The surface covered by the binder had two parts: a loop presenting an arginine beside a tryptophan, and a helix with an exposed phenylalanine and a second tryptophan. It belonged to a YbjN domain-containing protein from Alphaproteobacteria, and the binder was a 69-residue helical minibinder.

Target sequence: MSLDLSREEFEGIDPLDRVEEALEIAGWQHERDEEGTIQAVAETRWGDMGALFAFRPEPAAIHFSVTLDIKPIADKRRQLSELIIMANERLWLGHFDYWADEGVVIFRYTFSMMDRDEASLGELRSTIAAAVSAVDRFVPAFNFLIWAGKSPREAMDAVMFETHGEA

Starting binder sequence: SNPNYGLTAEEYLQLTALYLEAIDADPSDMEPKRRLYDYGLPLYRSAKAAGRDDLAEFIRSLVDNAMRR

Predicted complex (target, then binder):
Amino acid sequence: MSLDLSREEFEGIDPLDRVEEALEIAGWQHERDEEGTIQAVAETRWGDMGALFAFRPEPAAIHFSVTLDIKPIADKRRQLSELIIMANERLWLGHFDYWADEGVVIFRYTFSMMDRDEASLGELRSTIAAAVSAVDRFVPAFNFLIWAGKSPREAMDAVMFETHGEA
Amino acid sequence: SNPNYGLTAEEYLQLTALYLEAIDADPSDMEPKRRLYDYGLPLYRSAKAAGRDDLAEFIRSLVDNAMRR
């Protein structure tokens, strides 16, 4: 599906061009698919993960997501939902979500484009950084739930009290 | 803890979080990578021997991620 050409007022501006600039600065590999969506590789502490930026015209928005590289869970669905809610309480931007058809957890954020032709480079860069920070911090919580037999509360406690080698 | 014979998946995951932070701080220091490999290999082999292929694959992915840095 090509981009919606009914946006003649934006013919000289592709809102995803500025996204590509932000991705170059972040060092993320990226390419456009046939629909014009940017497919990217998010570099995180826990590994490379699939990411995308897709423009939608109604309502005008850029949709950003990172798909977490964690095992799909069916038998811990309620606990996963509780953990996602607890983690989201700690995020200043964006949110984790569970994508049932794929069985994966994603991080999502949407840039409203209703009254602008492009998002600023600063906004894009800070959003990319926020996504990486959220993933870096909370992937261990998901893996404590999946692999370590921890309840959602125990998994969150482990992440919130983890000792870092800053000394 | 005993580096080669005693780590649970929980302990290894906690150790991985600590050492990945160290790797990010100084990618030229190979010691954190070596330790993650040394602690991970016995756990991987134990999981394989127990028929827990999903756990073994998870441990392998942690080791592979550390080594790629």

Binder helices 1 and 3 lay across target R45 and W46 in the loop and target N143, F144 and W147 in the helix. All structures and outcomes here were computed, and none was tested at the bench. Each variant was made from the best design so far, called the reference, and compared with it.

A17Y enlarged a helix 1 alanine that rested against target W46. The variant scored below the reference and was dropped. It could not be placed on the target with confidence, possibly because a tyrosine ring needed more room than the alanine had occupied.

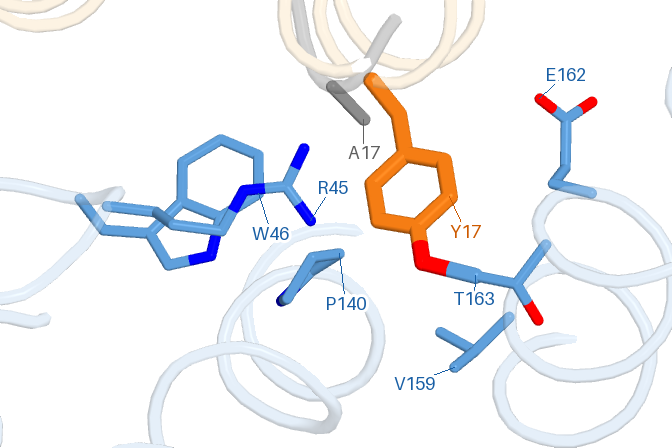
A17Y near target R45, W46 and P140, with the old side chain in gray, the new one in orange and target residues in blue. Each close-up shows one of several predicted models, with close polar atoms joined by dashes; a bond that most other predictions lack is treated as absent in the text.

E21H/L55F changed both contact helices. In helix 1, E21 hydrogen-bonded to target H164 but lay near the like charge of target E166, while L55 in helix 3 touched target W147. The modelled interface deteriorated, and neither substitution was kept. H21 only grazed target R45, and F55 stayed on target W147. Binder A9 replaced E10 against target A148, L62 left target W46, and N65 lost its bond to the backbone of target G47. Losing hydrogen bonds may have outweighed any relief of repulsion, but the two substitutions could not be judged separately.

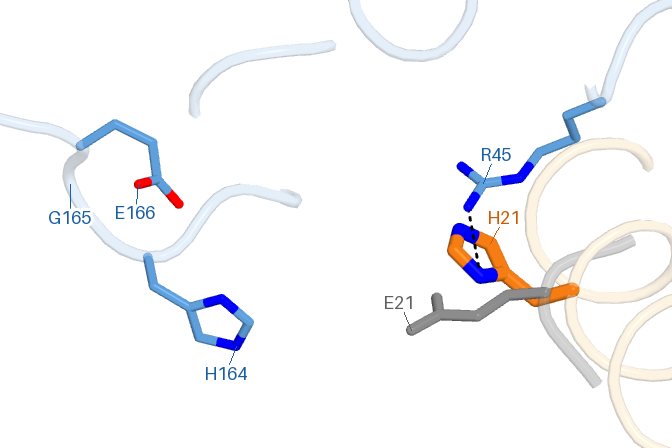
E21H with target R45, H164, G165 and E166.

L55M replaced the same leucine on target W147 with an unbranched side chain. This was predicted to be strongly deleterious, so leucine stayed. No reliable binding mode emerged, suggesting that flexible methionine fitted the indole ring less snugly.

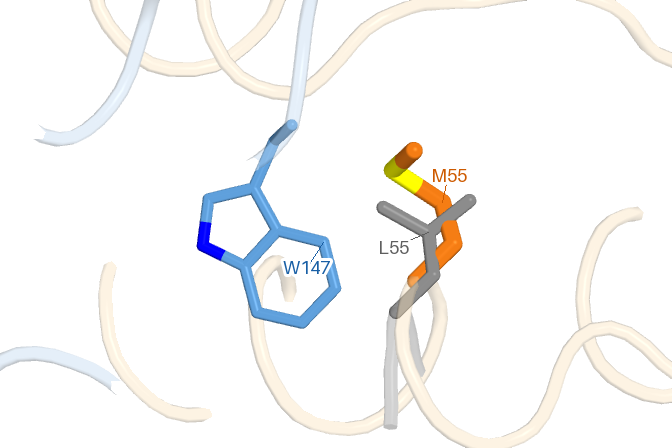
L55M overlaid on the reference pose beside target W147.

N65H altered a helix 3 asparagine that touched target W46 and hydrogen-bonded to the backbone of target R45 and G47. The variant scored far below the reference and was discarded. Its position on the target was uncertain; the bulkier imidazole probably could not reproduce the amide's bonding geometry along the loop.

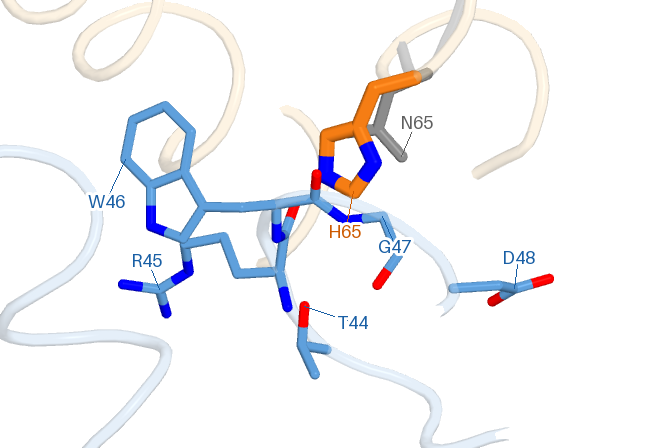
N65H overlaid on the reference pose beside the target loop from T44 to D48.

F58M removed the helix 3 aromatic ring that lay against target N143 and W147. The substitution was expected to reduce affinity sharply and was not kept. No dependable complex was obtained. A flat, rigid ring may have covered these residues in a way that a thin chain could not.

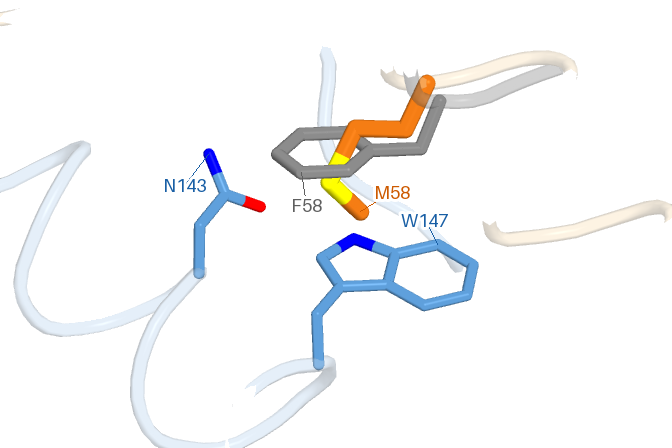
F58M overlaid on the reference pose with target N143 and W147.

A9G took the methyl group from a helix 1 residue that only brushed target W147. The modelled interaction got much weaker, and alanine was retained. The variant had no well-defined placement. So slight a contact hardly explained this, although glycine may have destabilized the helix.

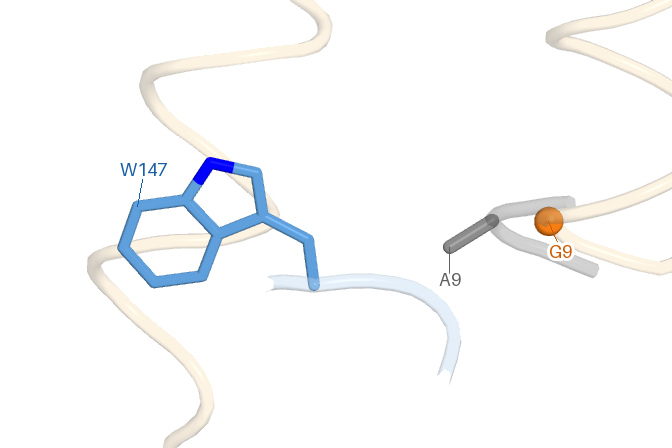
A9G next to target W147.

Y39E put an acidic residue in place of a helix 2 tyrosine that had no consistent contact with the target. The modelled interface improved, and this variant became the reference. E39 made no lasting contact either, but the binder shifted on the target. Binder L7 formed a main-chain hydrogen bond with the backbone of target W147, A9 settled against target F144, and Y12 bonded to the backbone of target P140. Meanwhile, binder E10 stopped packing against target F144, A148 and K150. The gain probably came from this reseating of helix 1, though the contacts did not show how position 39 caused it.

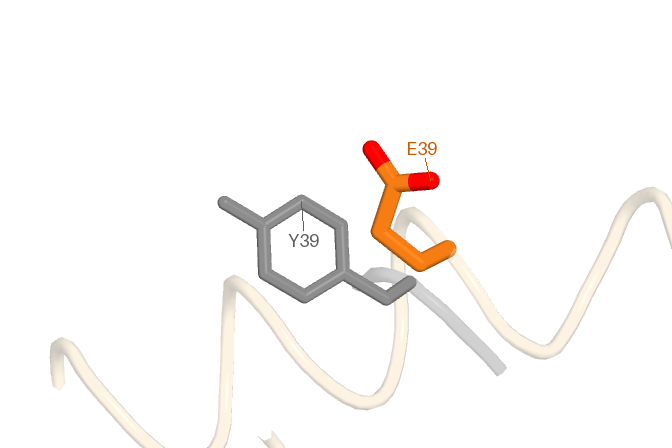
Y39E, with no target residue near enough to be shown.

A9Q/I23L changed two helix 1 residues: A9, now against target F144 and K150, and I23, against target R45. The pair was predicted to be highly deleterious and was set aside. The binder could no longer be positioned reliably. Glutamine may have crowded the alanine's site, or leucine's different branching may have suited the arginine less well.

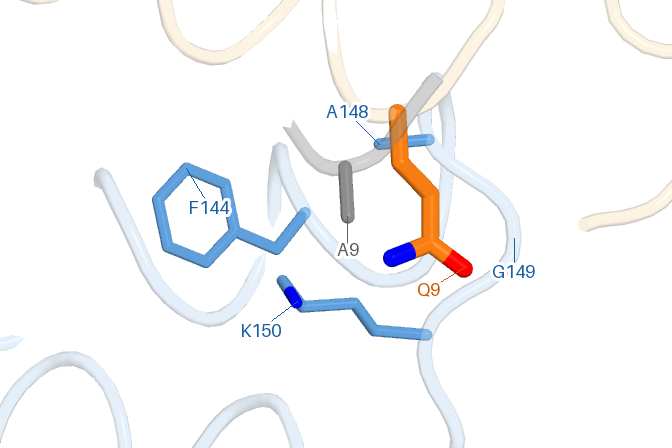
A9Q with target F144, A148, G149 and K150.

N4D introduced a negative charge in the binder's N-terminal loop, where the asparagine had no persistent target contact. The variant scored above the reference and replaced it. D4 also stayed clear of the target, while binder Y12 gained a hydrogen bond to the backbone of target F144 and N65 lost one to the backbone of target W46. The effect appeared indirect, perhaps acting through charge or loop conformation.

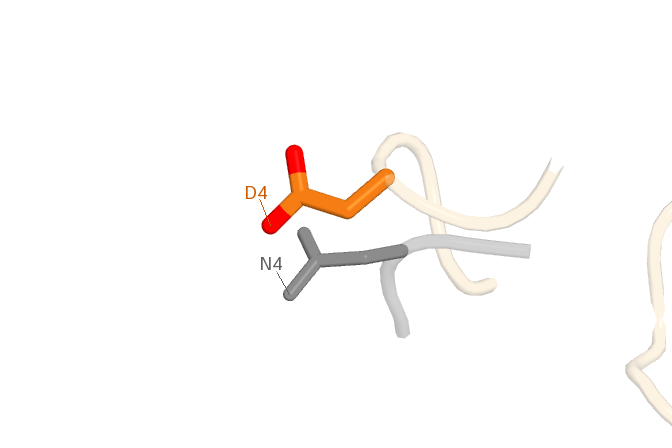
N4D, with no target residue within drawing range.

G6Q added a side chain to a glycine in the same loop that lightly touched target W147. The modelled interface deteriorated severely, leaving N4D/Y39E as the reference. No trustworthy pose was found. Glycine's backbone freedom may have helped seat neighbouring L7, at least in this sequence background.

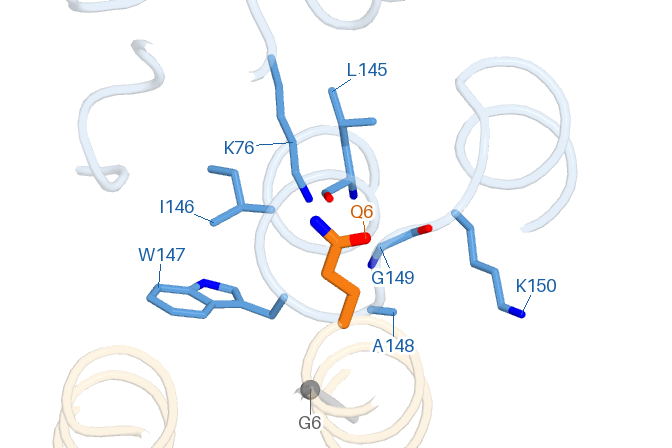
G6Q overlaid on the reference pose near target K76, W147 and A148.

L13N/L20N made two helix 1 leucines polar. L13 had contacted target F144 and A158, and L20 had contacted target W46. The pair was expected to reduce affinity greatly and was rejected. The binding mode was unresolved. Lost hydrophobic contact and asparagine's low helix propensity were both plausible causes, with neither position singled out.

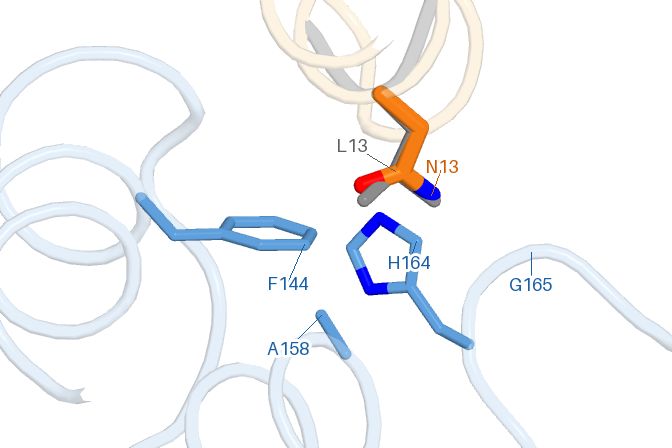
L13N overlaid on the reference pose near target F144 and A158.

G6Q/L20S combined glutamine at the loop glycine near target W147 with serine in place of the leucine on target W46. The modelled interaction got stronger, and both substitutions entered the reference. Q6 rested on target A148, and S20 hydrogen-bonded to target R45. Binder N65 regained its bond to the backbone of target W46, while T16 drew back from that tryptophan. Since G6Q alone had fared badly, serine evidently made the difference in that background, perhaps by giving the arginine a small polar partner. L20S was not tried alone, so whether glutamine contributed remained unknown.

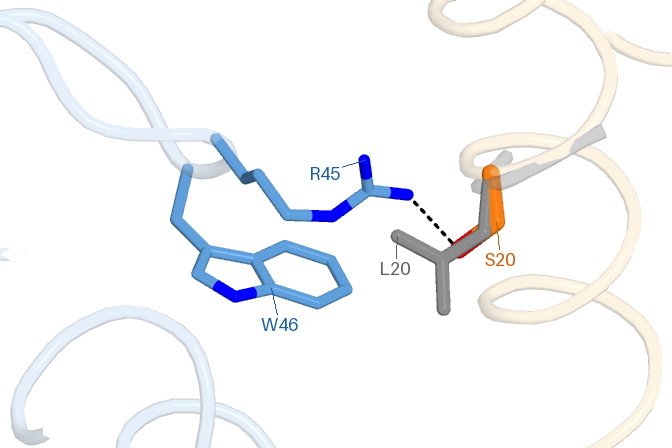
L20S beside target R45 and W46.

D24E/D54R lengthened the helix 1 aspartate that formed a salt bridge with target R45 and reversed the charge of the helix 3 aspartate touching target W147. The variant scored far below the reference and was not carried forward. E24 kept the salt bridge, and R54 contacted target K71 and W147 and bonded to the backbone of target P72. However, binder Y12 lost its bond to target F144, and Y19 no longer leaned on target R45. A positive charge beside the lysine, or displacement by either longer side chain, may have cost more than the new contacts supplied.

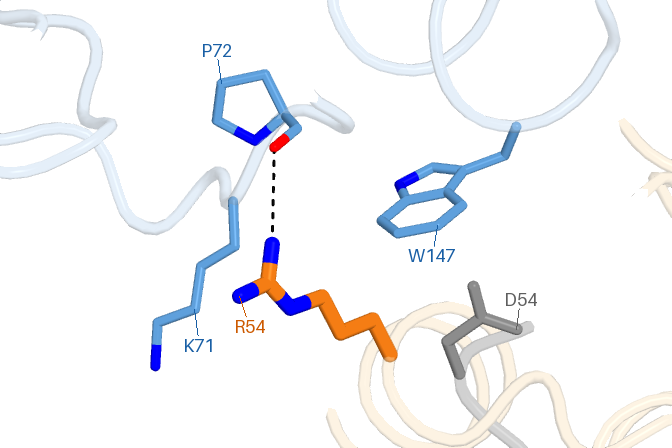
D54R with target K71, P72 and W147.

F58I placed a β-branched aliphatic residue where the helix 3 phenylalanine met target N143 and W147. It was predicted to be strongly deleterious, and phenylalanine remained. As with methionine, no convincing complex formed, which suggested that hydrophobicity without the ring's size and shape was insufficient.

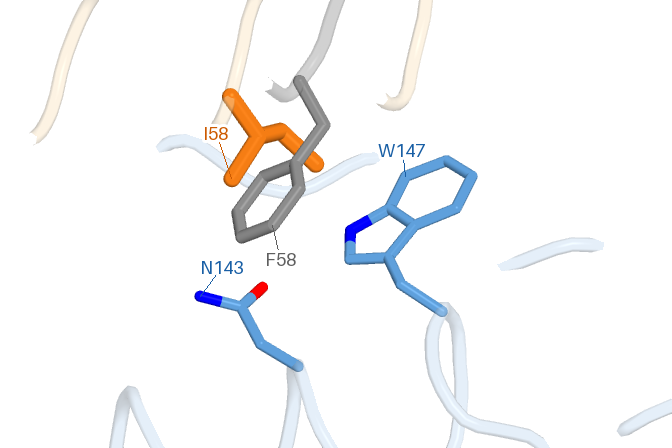
F58I facing target N143 and W147.

T16F put a large ring on helix 1, where threonine now made only glancing contact with target W46. The modelled interaction got far weaker, so the reference stood. The variant's placement was unreliable. As with A17Y, extra bulk near this tryptophan may have kept the helix from seating.

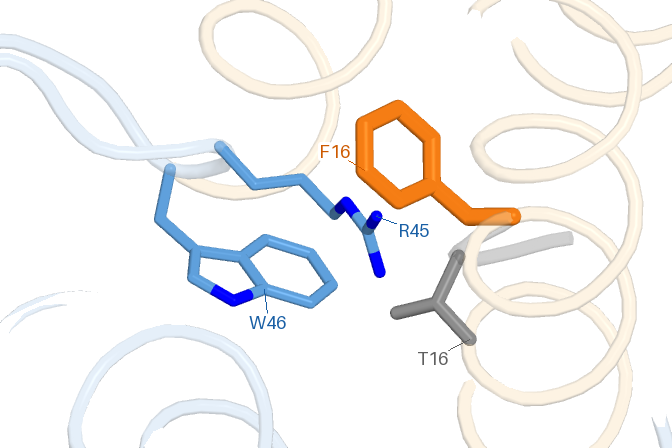
T16F near target R45 and W46.

E31A removed a charge from helix 2, at a residue with no stable target contact. The substitution was predicted to be neutral and was not adopted. Alanine likewise made no regular contact, consistent with a position outside the interface.

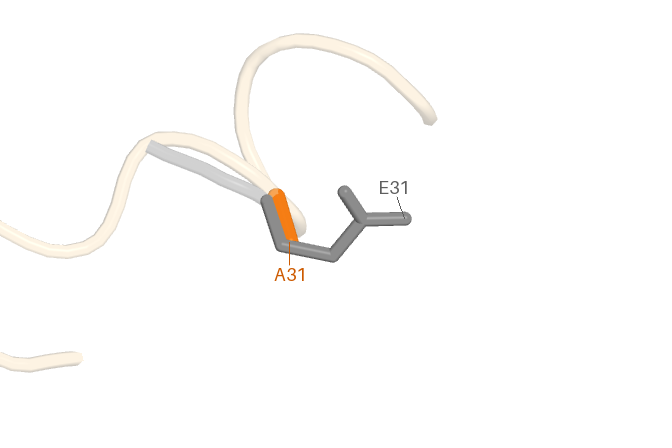
E31A, with no target residue close enough to appear.

Y19M replaced a helix 1 tyrosine that lay against target R45 and W46 and hydrogen-bonded to the arginine's backbone. The modelled interface deteriorated, and tyrosine was kept. M19 held only the contact with target W46, while binder L62 lost that tryptophan and Y12 lost its bond to target F144. Tyrosine probably suited the loop by providing both a broad ring and a hydroxyl group.

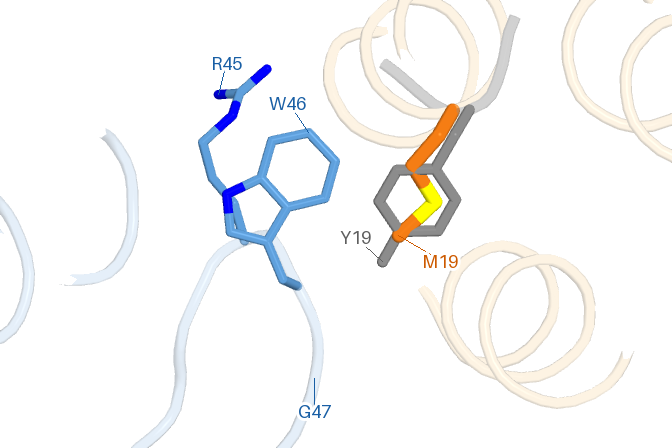
Y19M with target R45, W46 and G47.

L13F enlarged the helix 1 leucine that touched target F144. The variant scored about level with the reference, which was left unchanged. F13 kept that contact and also reached target A158, so the site appeared to have room for a larger hydrophobic residue without rewarding it.

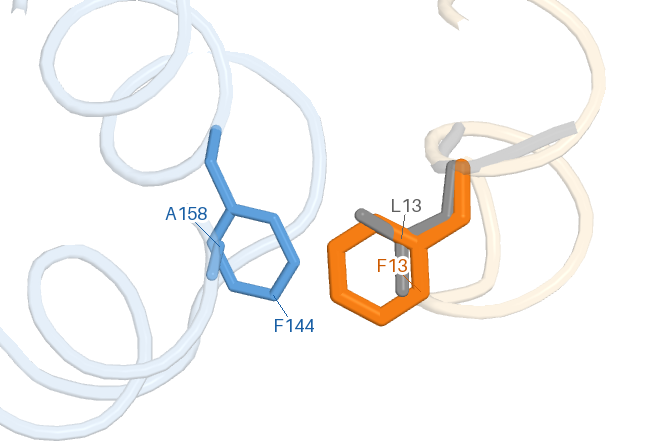
L13F beside target F144 and A158.

The best design overall was N4D/G6Q/L20S/Y39E. It scored far above the starting binder, and its interface was predicted with confidence.

Final binder sequence: SNPDYQLTAEEYLQLTALYSEAIDADPSDMEPKRRLYDEGLPLYRSAKAAGRDDLAEFIRSLVDNAMRR

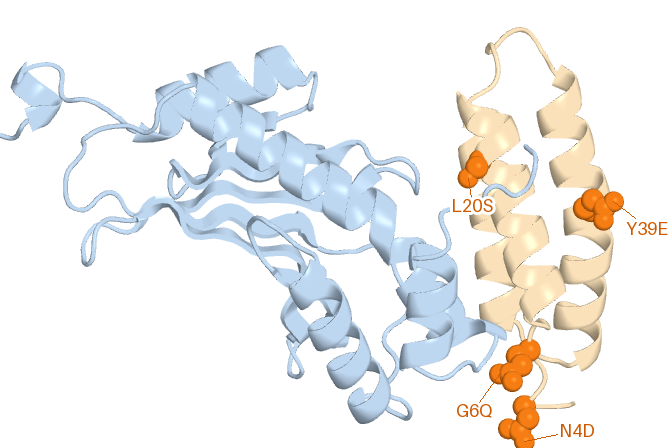
The whole final complex, with the target in pale blue, the binder in pale orange and side chains that differ from the start as orange spheres.

Taken together, the predictions favored a binder that held both target patches through close packing and hydrogen bonds to the backbone. On the target helix, they favored aromatic F58 against target N143 and W147, with L55 and D54 also on that tryptophan. Target F144 was best met by alanine at binder position 9 and by leucine or phenylalanine at 13. The binder's L7 backbone bonded to that of target W147, and Y12 to the backbone of target P140 and F144.

At the target's R45 and W46 loop, the preferred binder residues were tyrosine at 19, hydrophobic I23 and L62, acidic D24 for the salt bridge, and the compact amide of N65. A small polar serine at 20 was favored together with Q6. Away from the interface, acidic residues at binder positions 4 and 39 helped, apparently indirectly.

The predictions argued against large rings at binder positions 16 and 17, glycine at 9, histidine at 65, methionine at 19 or 55, loss of the ring at 58, and glutamine at 6 without serine at 20. A9Q/I23L, L13N/L20N, E21H/L55F and D24E/D54R were disfavored as pairs, with the share of each substitution unresolved.